# Designing a nanobody against a gamma-glutamylcyclotransferase family protein

A proline set in a beta strand was the most distinctive residue of this site, on a gamma-glutamylcyclotransferase family protein from Hyphomicrobiales.

Target sequence: MPLYFAYGSNMDVAVMARQCPGATVIAPARLMGHRVFIHVSGRASVRRSPTATVYGLLWDVPLADVPALDRSEDVVGGSFTKIIQPVVKPQGTARALIYVARSLAEGTASAAYLDAMIAAAKTGGLPTPYVTGLVSLLPRASARPREGGSSPDTGMLRSGPMAGVRPRFATPFDRD

Starting nanobody, the binder: EVQLVESGGGLVQAGGSLRLSCVASGITISDRILAWYRQPPGNERDWVATIVEDRVTYADSVKGRFTVSRDNAKNTLYLQMNSLEPEDTATYYCWDFRLRIWGQGTLVTVSS

Folding the sequences together gives this model.
């Protein structure tokens, strides 16, 4: 069964359980010499950066689930391709599939996409400094030109009204 | 057969402390990604904390009050809960990311 290194939205265990029901998390892992950026497609990709490290989760994916994984990563549409790279895990290195954009053209992500990726990274136990760095990928204030700028003052505590303290990411792994 | 069994829940007054245990059998927990979740009455399960190797990441609502530790010799994950508040009332579960299994849960009730 191929190993797959997830560094974006597929760090979300609930999403992966629906897309790739046979897939299981093996370990946290690192892709050395790379950094995360937001591709013009609005999705996370990686590029070479000799002093940087990308953190993520290493999945064991059944061959039967690989077509669904390819579809979720937009390989069929041609914007992303899969490659094999070494990743570092607690007990050594492993070769894993990773999905990367075919270009280095940078863009922006929606607040919802970035929030989901950050929540998945946090609940997956990635290092706090790394998770904090992900927040810098898309300044939330620049993500929206509100409908008239009137909504912010209603909450007083803009940070808390609806968002609460829990991540938007909820687990779907309750009992079957 | 693989099992996770939570214990240590009970009734405690606000400001009190409890320590929960999650004993694993059929697996070795030393290099696992393990988490504590909780399910308040009538609500969905909420993430509490995740331990990877020796690093623990906490939900903001429990940071500074809860501590996760792992005793590999006893194959046990702990959740030390201090300064408990009524909002901490929930059934607490441990979770193994690799096997996607829950324990049976242990109920914590925090009274005012």
């Amino acid at each position: 069964m191929p190993l797959y290194f997830a560094y974006g939205s597929n760090m979300d265990v609930a999403v992966m359980a629906r897309q790739c029901p046979g897939a299981t998390v093996i370990a946290p892992a690192r892709l050395m010499g790379h950094r995360v950026f937001i591709h013009v497609s609005g999705r996370a990709s990686v590029r070479r950066s000799p002093t940087a490290t990308v953190y993520g989760l290493l999945w064991d994916v059944p061959l039967a689930d690989v077509p669904a994984l390819d579809r979720s990563e937009d390989v069929v549409g041609g914007s992303f391709t899969k490659i094999i790279q070494p990743v570092v895990k607690p007990q050594g290195t492993a070769r894993a599939l990773i999905y990367v954009a075919r270009s280095l053209a940078e863009g922006t992500a929606s607040a919802a996409y970035l929030d989901a990726m950050i929540a998945a990274a946090k609940t997956g136990g990635l290092p706090t400094p790394y998770v904090t760095g992900l927040v810098s990928l898309l300044p939330r204030a620049s993500a929206r030109p509100r409908e008239g700028g009137s909504s912010p003052d209603t909450g007083m505590l803009r940070s808390g009204p609806m968002a609460g303290v829990r991540p938007r990411f909820a687990t779907p792994f309750d009992r079957d | 057969e693989v099992q996770l069994v939570e214990s240590g829940g009970g009734l405690v007054q606000a400001g009190g402390s409890l320590r929960l245990s999650c004993v694993a059998s059929g697996i070795t927990i030393s290099d696992r990604i393990l988490a504590w979740y909780r399910q308040p009455p009538g609500n969905e399960r909420d993430w509490v904390a995740t331990i990877v190797e020796d690093r623990v990441t906490y939900a903001d609502s429990v940071k500074g009050r809860f501590t996760v530790s792992r005793d590999n010799a006893k194959n046990t994950l702990y959740l030390q809960m201090n300064s408990l508040e009524p909002e901490d009332t929930a059934t607490y579960y441990c979770w193994d990311f690799r096997l996607r299994i829950w324990g049976q849960g242990t109920l914590v009730t925090v009274s005012s």

All structures were computer models, and every effect on binding was predicted from them, not measured. Numbering runs sequentially along each chain and follows no antibody scheme.

1. The first mutation was R to G at position 55, in the binder's CDR2 loop. Predicted binding seemed weaker than for the starting design. Neither was placed reliably on the target, so the comparison was uncertain and no contacts explained it. R55 stayed.

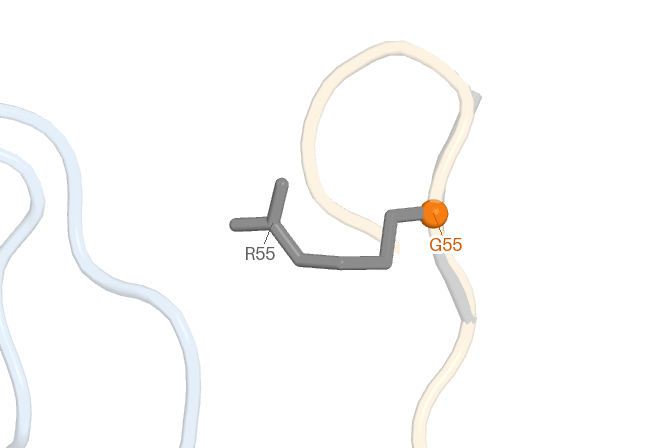
R to G at position 55, with no target residue near enough to draw; close-ups show old side chains in gray, new ones in orange and target residues in blue. Throughout, dashed lines are the polar contacts of just the one model drawn; only those that persist from model to model count as bonds in the text.

2. Three CDR2 mutations came together: V to F at position 52, R to S at 55 and V to I at 56. Put simply, the binder was predicted to stick more tightly. A credible pose emerged, with F52 against target A27, P28 and P90. S55 hydrogen-bonded to the backbone of target G125, and I56 grazed target T128. Aromatic rings sit well against prolines, although this design could not separate the mutations' effects. All three were kept.

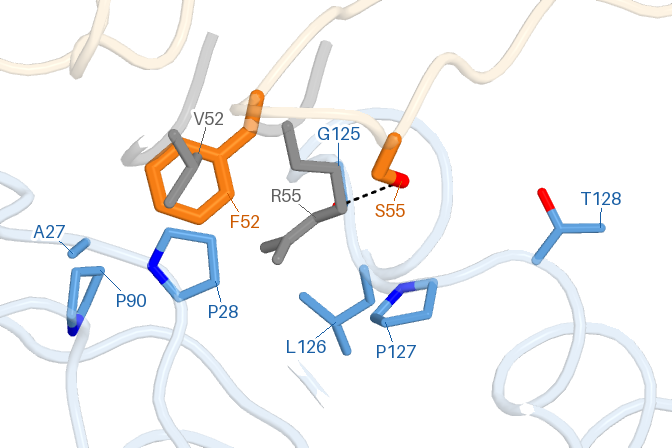
V to F at position 52 and R to S at 55, with target A27, P28, P90 and G125.

3. T to R at position 50, in CDR2, greatly weakened predicted binding. T50 had hydrogen-bonded to the backbone of target T123 and rested against G125, whereas the variant had no dependable pose. A long, charged arginine probably could not fit so close to the target's main chain. T50 stayed.

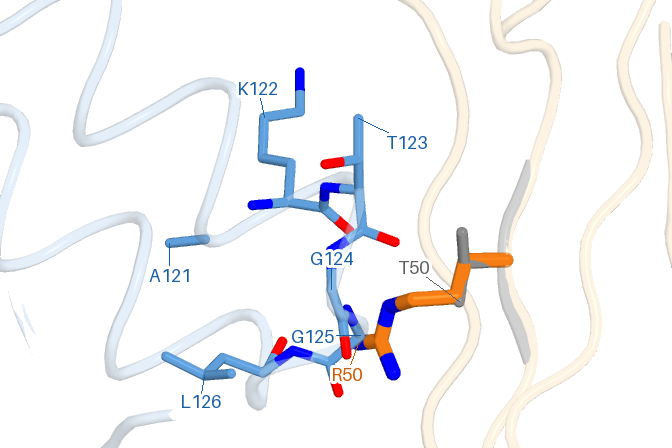
T to R at position 50, with target T123, G124 and G125.

4. This design combined I to L at position 33, in CDR1, with F to L at 52 and Y to F at 58, in CDR2. According to the prediction, it was far worse at holding the target. Binder I33 and F52 had shared target A27 and P28, while Y58 had brushed target K122. The variant could not be placed with confidence, and no single mutation could be blamed. None was kept.

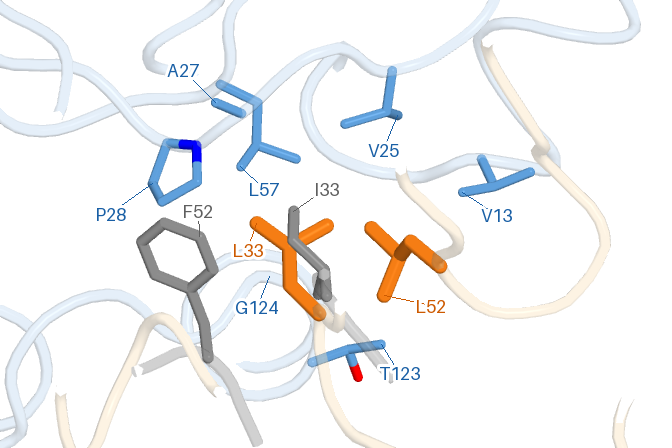
I to L at position 33 and F to L at 52, with target V25, A27 and P28.

5. Next came T to V at position 50, F to Y at 52 and, in CDR3, F to M at 97. Their computed effect on binding was strongly unfavorable, and no trustworthy pose remained. Valine lacked the hydroxyl of T50, tyrosine added one where F52 had met the target's prolines, and methionine replaced a ring that had touched target V13, V25 and G124. Any of these could have mattered, and all were dropped.

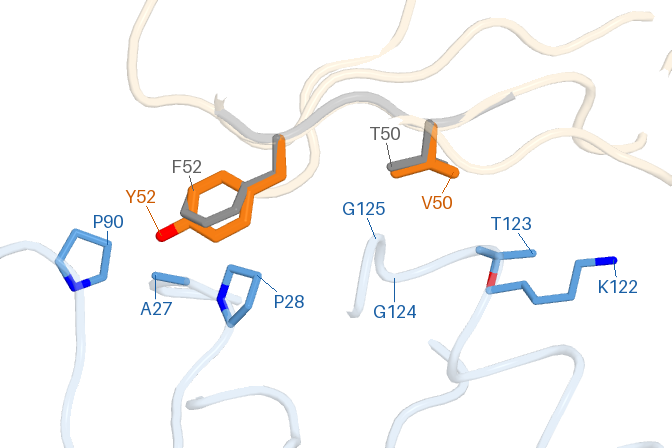
F to Y at position 52 and T to V at 50, with target P28, P90, T123 and G125.

6. With I to W at position 33, predicted binding was far stronger than for the best design so far. I33 had reached only target A27 and P28. The broad indole also covered V25, I26, L57 and G124, and W33 hydrogen-bonded to the G124 backbone. The pose shifted, bringing binder W102 against target F173 and taking binder F97 away from target V13 and G124. Either the wider hydrophobic coverage or the new pose may have helped. W33 was carried forward.

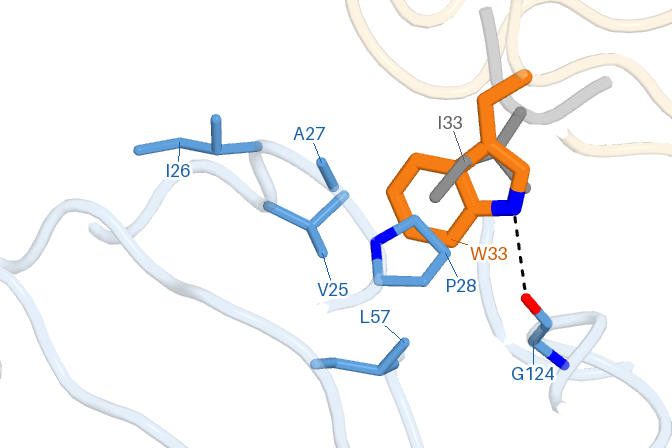
I to W at position 33, with target V25, I26, A27, P28, L57 and G124.

7. D to S at position 54, S to G at 55 and T to N at 57, all in CDR2, made the binder stick more tightly in the model. Position 54 had no lasting contact before or after, and G55 gave up the hydrogen bond to target G125. N57 kept threonine's hydrogen bond to the target K122 backbone and added bonds to the L126 backbone and T128. In the shifted pose, binder Y58 bonded through its backbone to K122, and W102 left target F173. An amide can both donate and accept hydrogen bonds, which made N57 a plausible but unproven source of the gain. All three were kept.

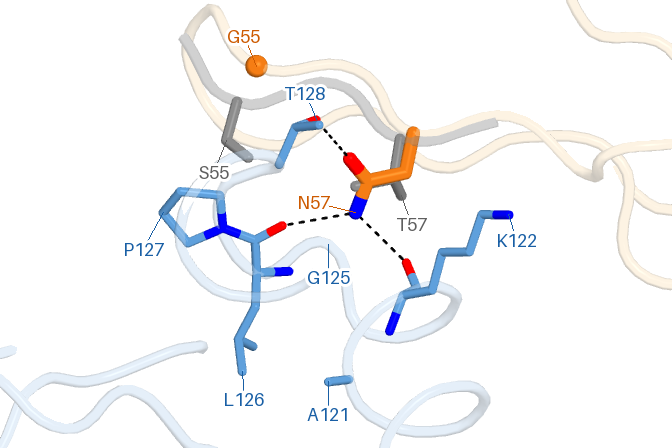
T to N at position 57 and S to G at 55, with target K122, G125, L126 and T128.

8. W to V at position 33, T to N at 50 and F to N at 97 sharply weakened predicted binding and left no convincing pose. Together they removed the indole's broad coverage, altered the residue bonded to target T123, and put a polar group where F97 had skimmed target V25 and T123. Their effects could not be separated, and all were discarded.

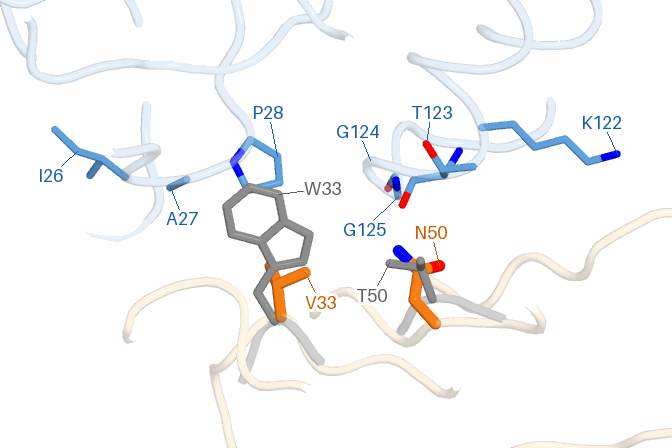
W to V at position 33 and T to N at 50, with target A27, P28, T123 and G124.

9. W to Y at position 33, F to V at 52 and F to P at 97 left the binder, by prediction, much worse at holding the target. Y33 kept the hydrogen bond to target G124 but lost I26, A27 and L57. V52 touched target P28 but not P90, and P97 lay against target V25. Binder N57 lost its bond to target T128, though it gained contact with G125, and binder R100 bonded to the target P21 backbone. Thinner hydrophobic coverage may have outweighed these gains. None of the mutations was kept.

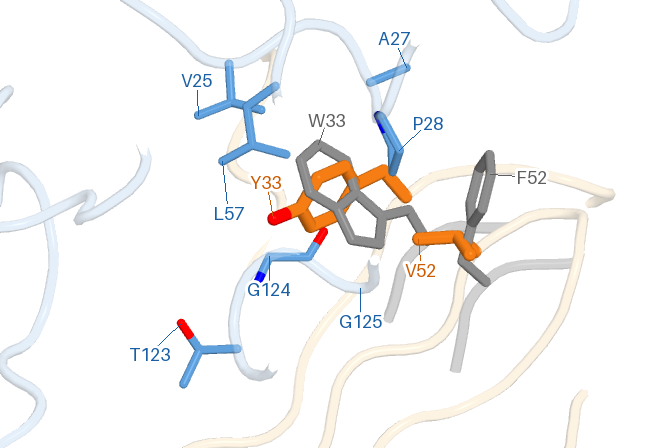
W to Y at position 33 and F to V at 52, with target V25, A27, P28 and G124.

10. F to T at position 52 had a strongly unfavorable computed effect on binding. F52 had spanned target P28 and P90, whereas T52 touched P28 and G125. The pose moved, with binder E53 meeting target P90, F97 meeting target V13, and R100 bonding to the target A23 backbone. These contacts apparently could not replace a ring bridging the prolines, and F52 stayed.

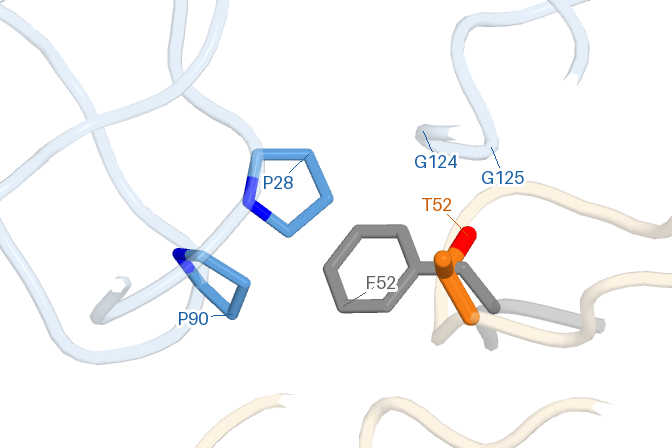
F to T at position 52, with target P28, P90 and G125.

11. For W to F at position 33, predicted binding was far weaker than for the best design so far. F33 retained most of tryptophan's neighbors but lost target I26 and the hydrogen bond to G124. As the pose shifted, binder N57 stopped resting against target K122, while binder F52 gained target A27 and W102 gained target F173. The cost could have come from the lost contacts or from the movement. W33 stayed.

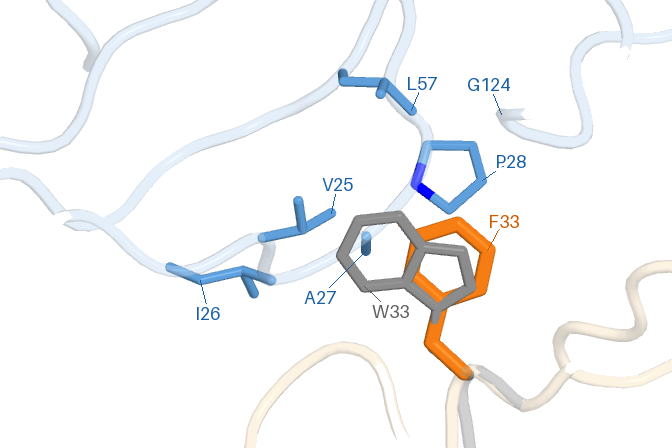
W to F at position 33, with target V25, I26, P28, L57 and G124.

12. Put simply, W to L at position 33 was predicted to make the binder stick more tightly. Yet L33 touched only target P28 and also lacked the G124 hydrogen bond, so neither that bond nor broad coverage was essential. The pose shifted, letting binder T50 settle against target T123, F52 against A27 and F97 against V13. Leucine may have allowed its neighbors to seat better, since its own contacts did not explain the gain. L33 was carried forward.

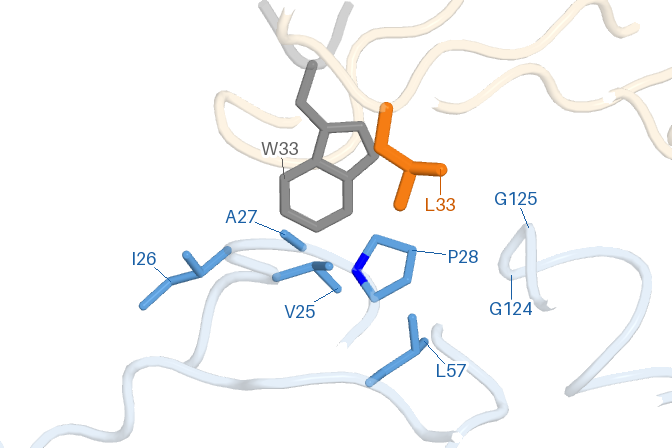
W to L at position 33, with target V25, A27, P28 and G124.

13. F to L at position 52 drastically weakened predicted binding. F52 had lain across target A27, P28 and P90, and with leucine no reliable pose was found. Hydrophobicity alone therefore seemed insufficient, and the ring's size and flat face probably mattered. This mutation may also have accounted for the result of design 4. F52 stayed.

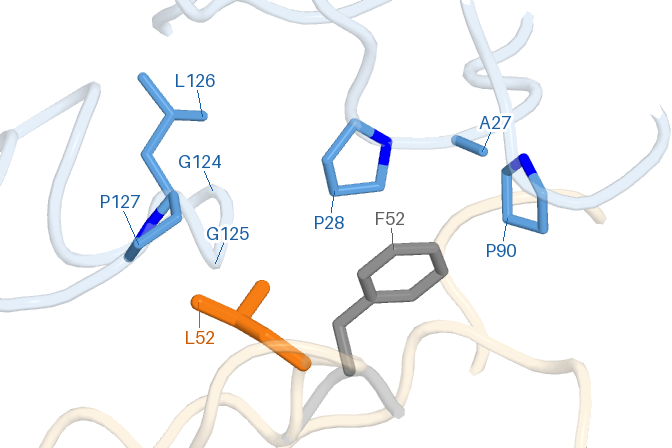
F to L at position 52, with target A27, P28 and P90.

14. L to Y at position 33, F to V at 52 and F to L at 97 made the binder far worse at holding the target, according to the prediction. The old side chains had covered target V13, V25, A27, P28 and P90, and the variant had no credible placement. Losing F52 was a likely cause, though the other mutations may have contributed. All were dropped.

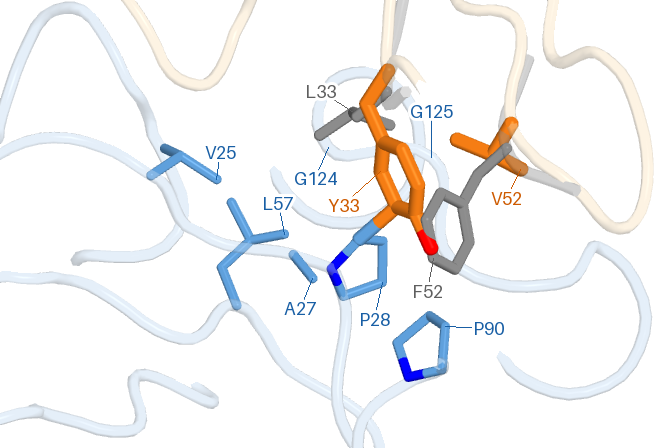
L to Y at position 33 and F to V at 52, with target A27, P28 and P90.

15. For N to E at position 57, the computed effect on binding was strongly unfavorable. N57 had hydrogen-bonded to target T128 and the backbones of K122 and L126, but the variant had no dependable pose. Although glutamate can pair with lysine, it is longer than asparagine and its carboxylate cannot donate hydrogen bonds, which probably suited this spot poorly. N57 stayed.

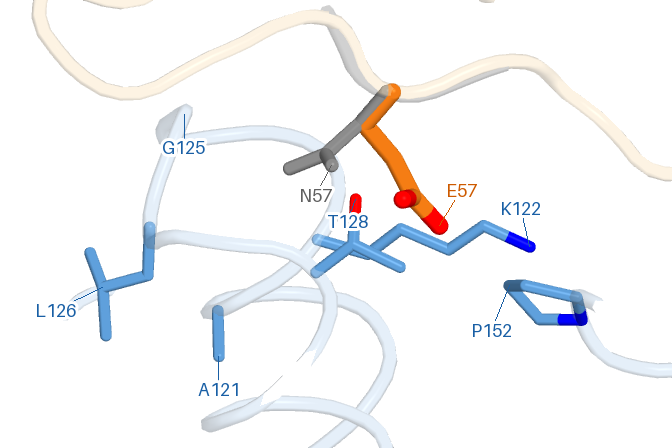
N to E at position 57, with target K122, L126 and T128.

Design 12 was the best overall, with a confidently modelled interface and far stronger predicted binding than the start. It carried L33, F52, S54, G55, I56 and N57.

Final sequence: EVQLVESGGGLVQAGGSLRLSCVASGITISDRLLAWYRQPPGNERDWVATIFESGINYADSVKGRFTVSRDNAKNTLYLQMNSLEPEDTATYYCWDFRLRIWGQGTLVTVSS

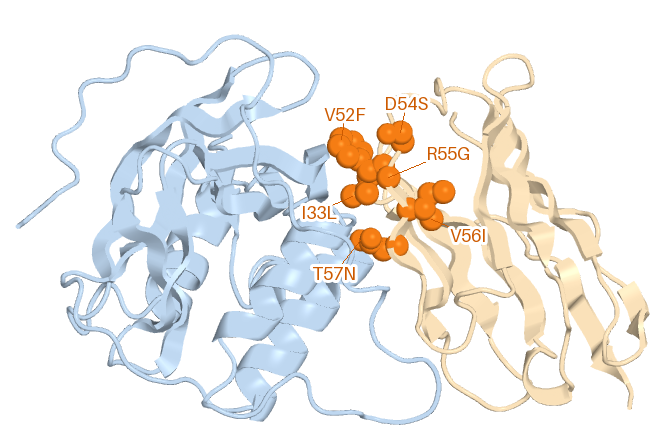
The final complex, with the target in pale blue, the binder in pale orange and side chains that differ from the start as orange spheres.

On the target's hydrophobic patch, the predictions favored phenylalanine at binder position 52, across A27, P28 and P90, and disfavored leucine or threonine there. At position 33, beside target P28, they favored leucine, then tryptophan, with phenylalanine well behind. Binder F97 covered target V13 and V25, although it was never changed alone.

Along target K122 to T128, the predictions favored short, neutral hydrogen-bonding side chains, namely binder T50 and N57, and argued against arginine at 50 or glutamate at 57. In the final model, framework W47 lay against target K122 and T123, framework D60 formed a salt bridge with K122, and the Y58 backbone bonded to the same lysine. Binder R100 reached the target P21 backbone. None of these supporting residues was tested individually.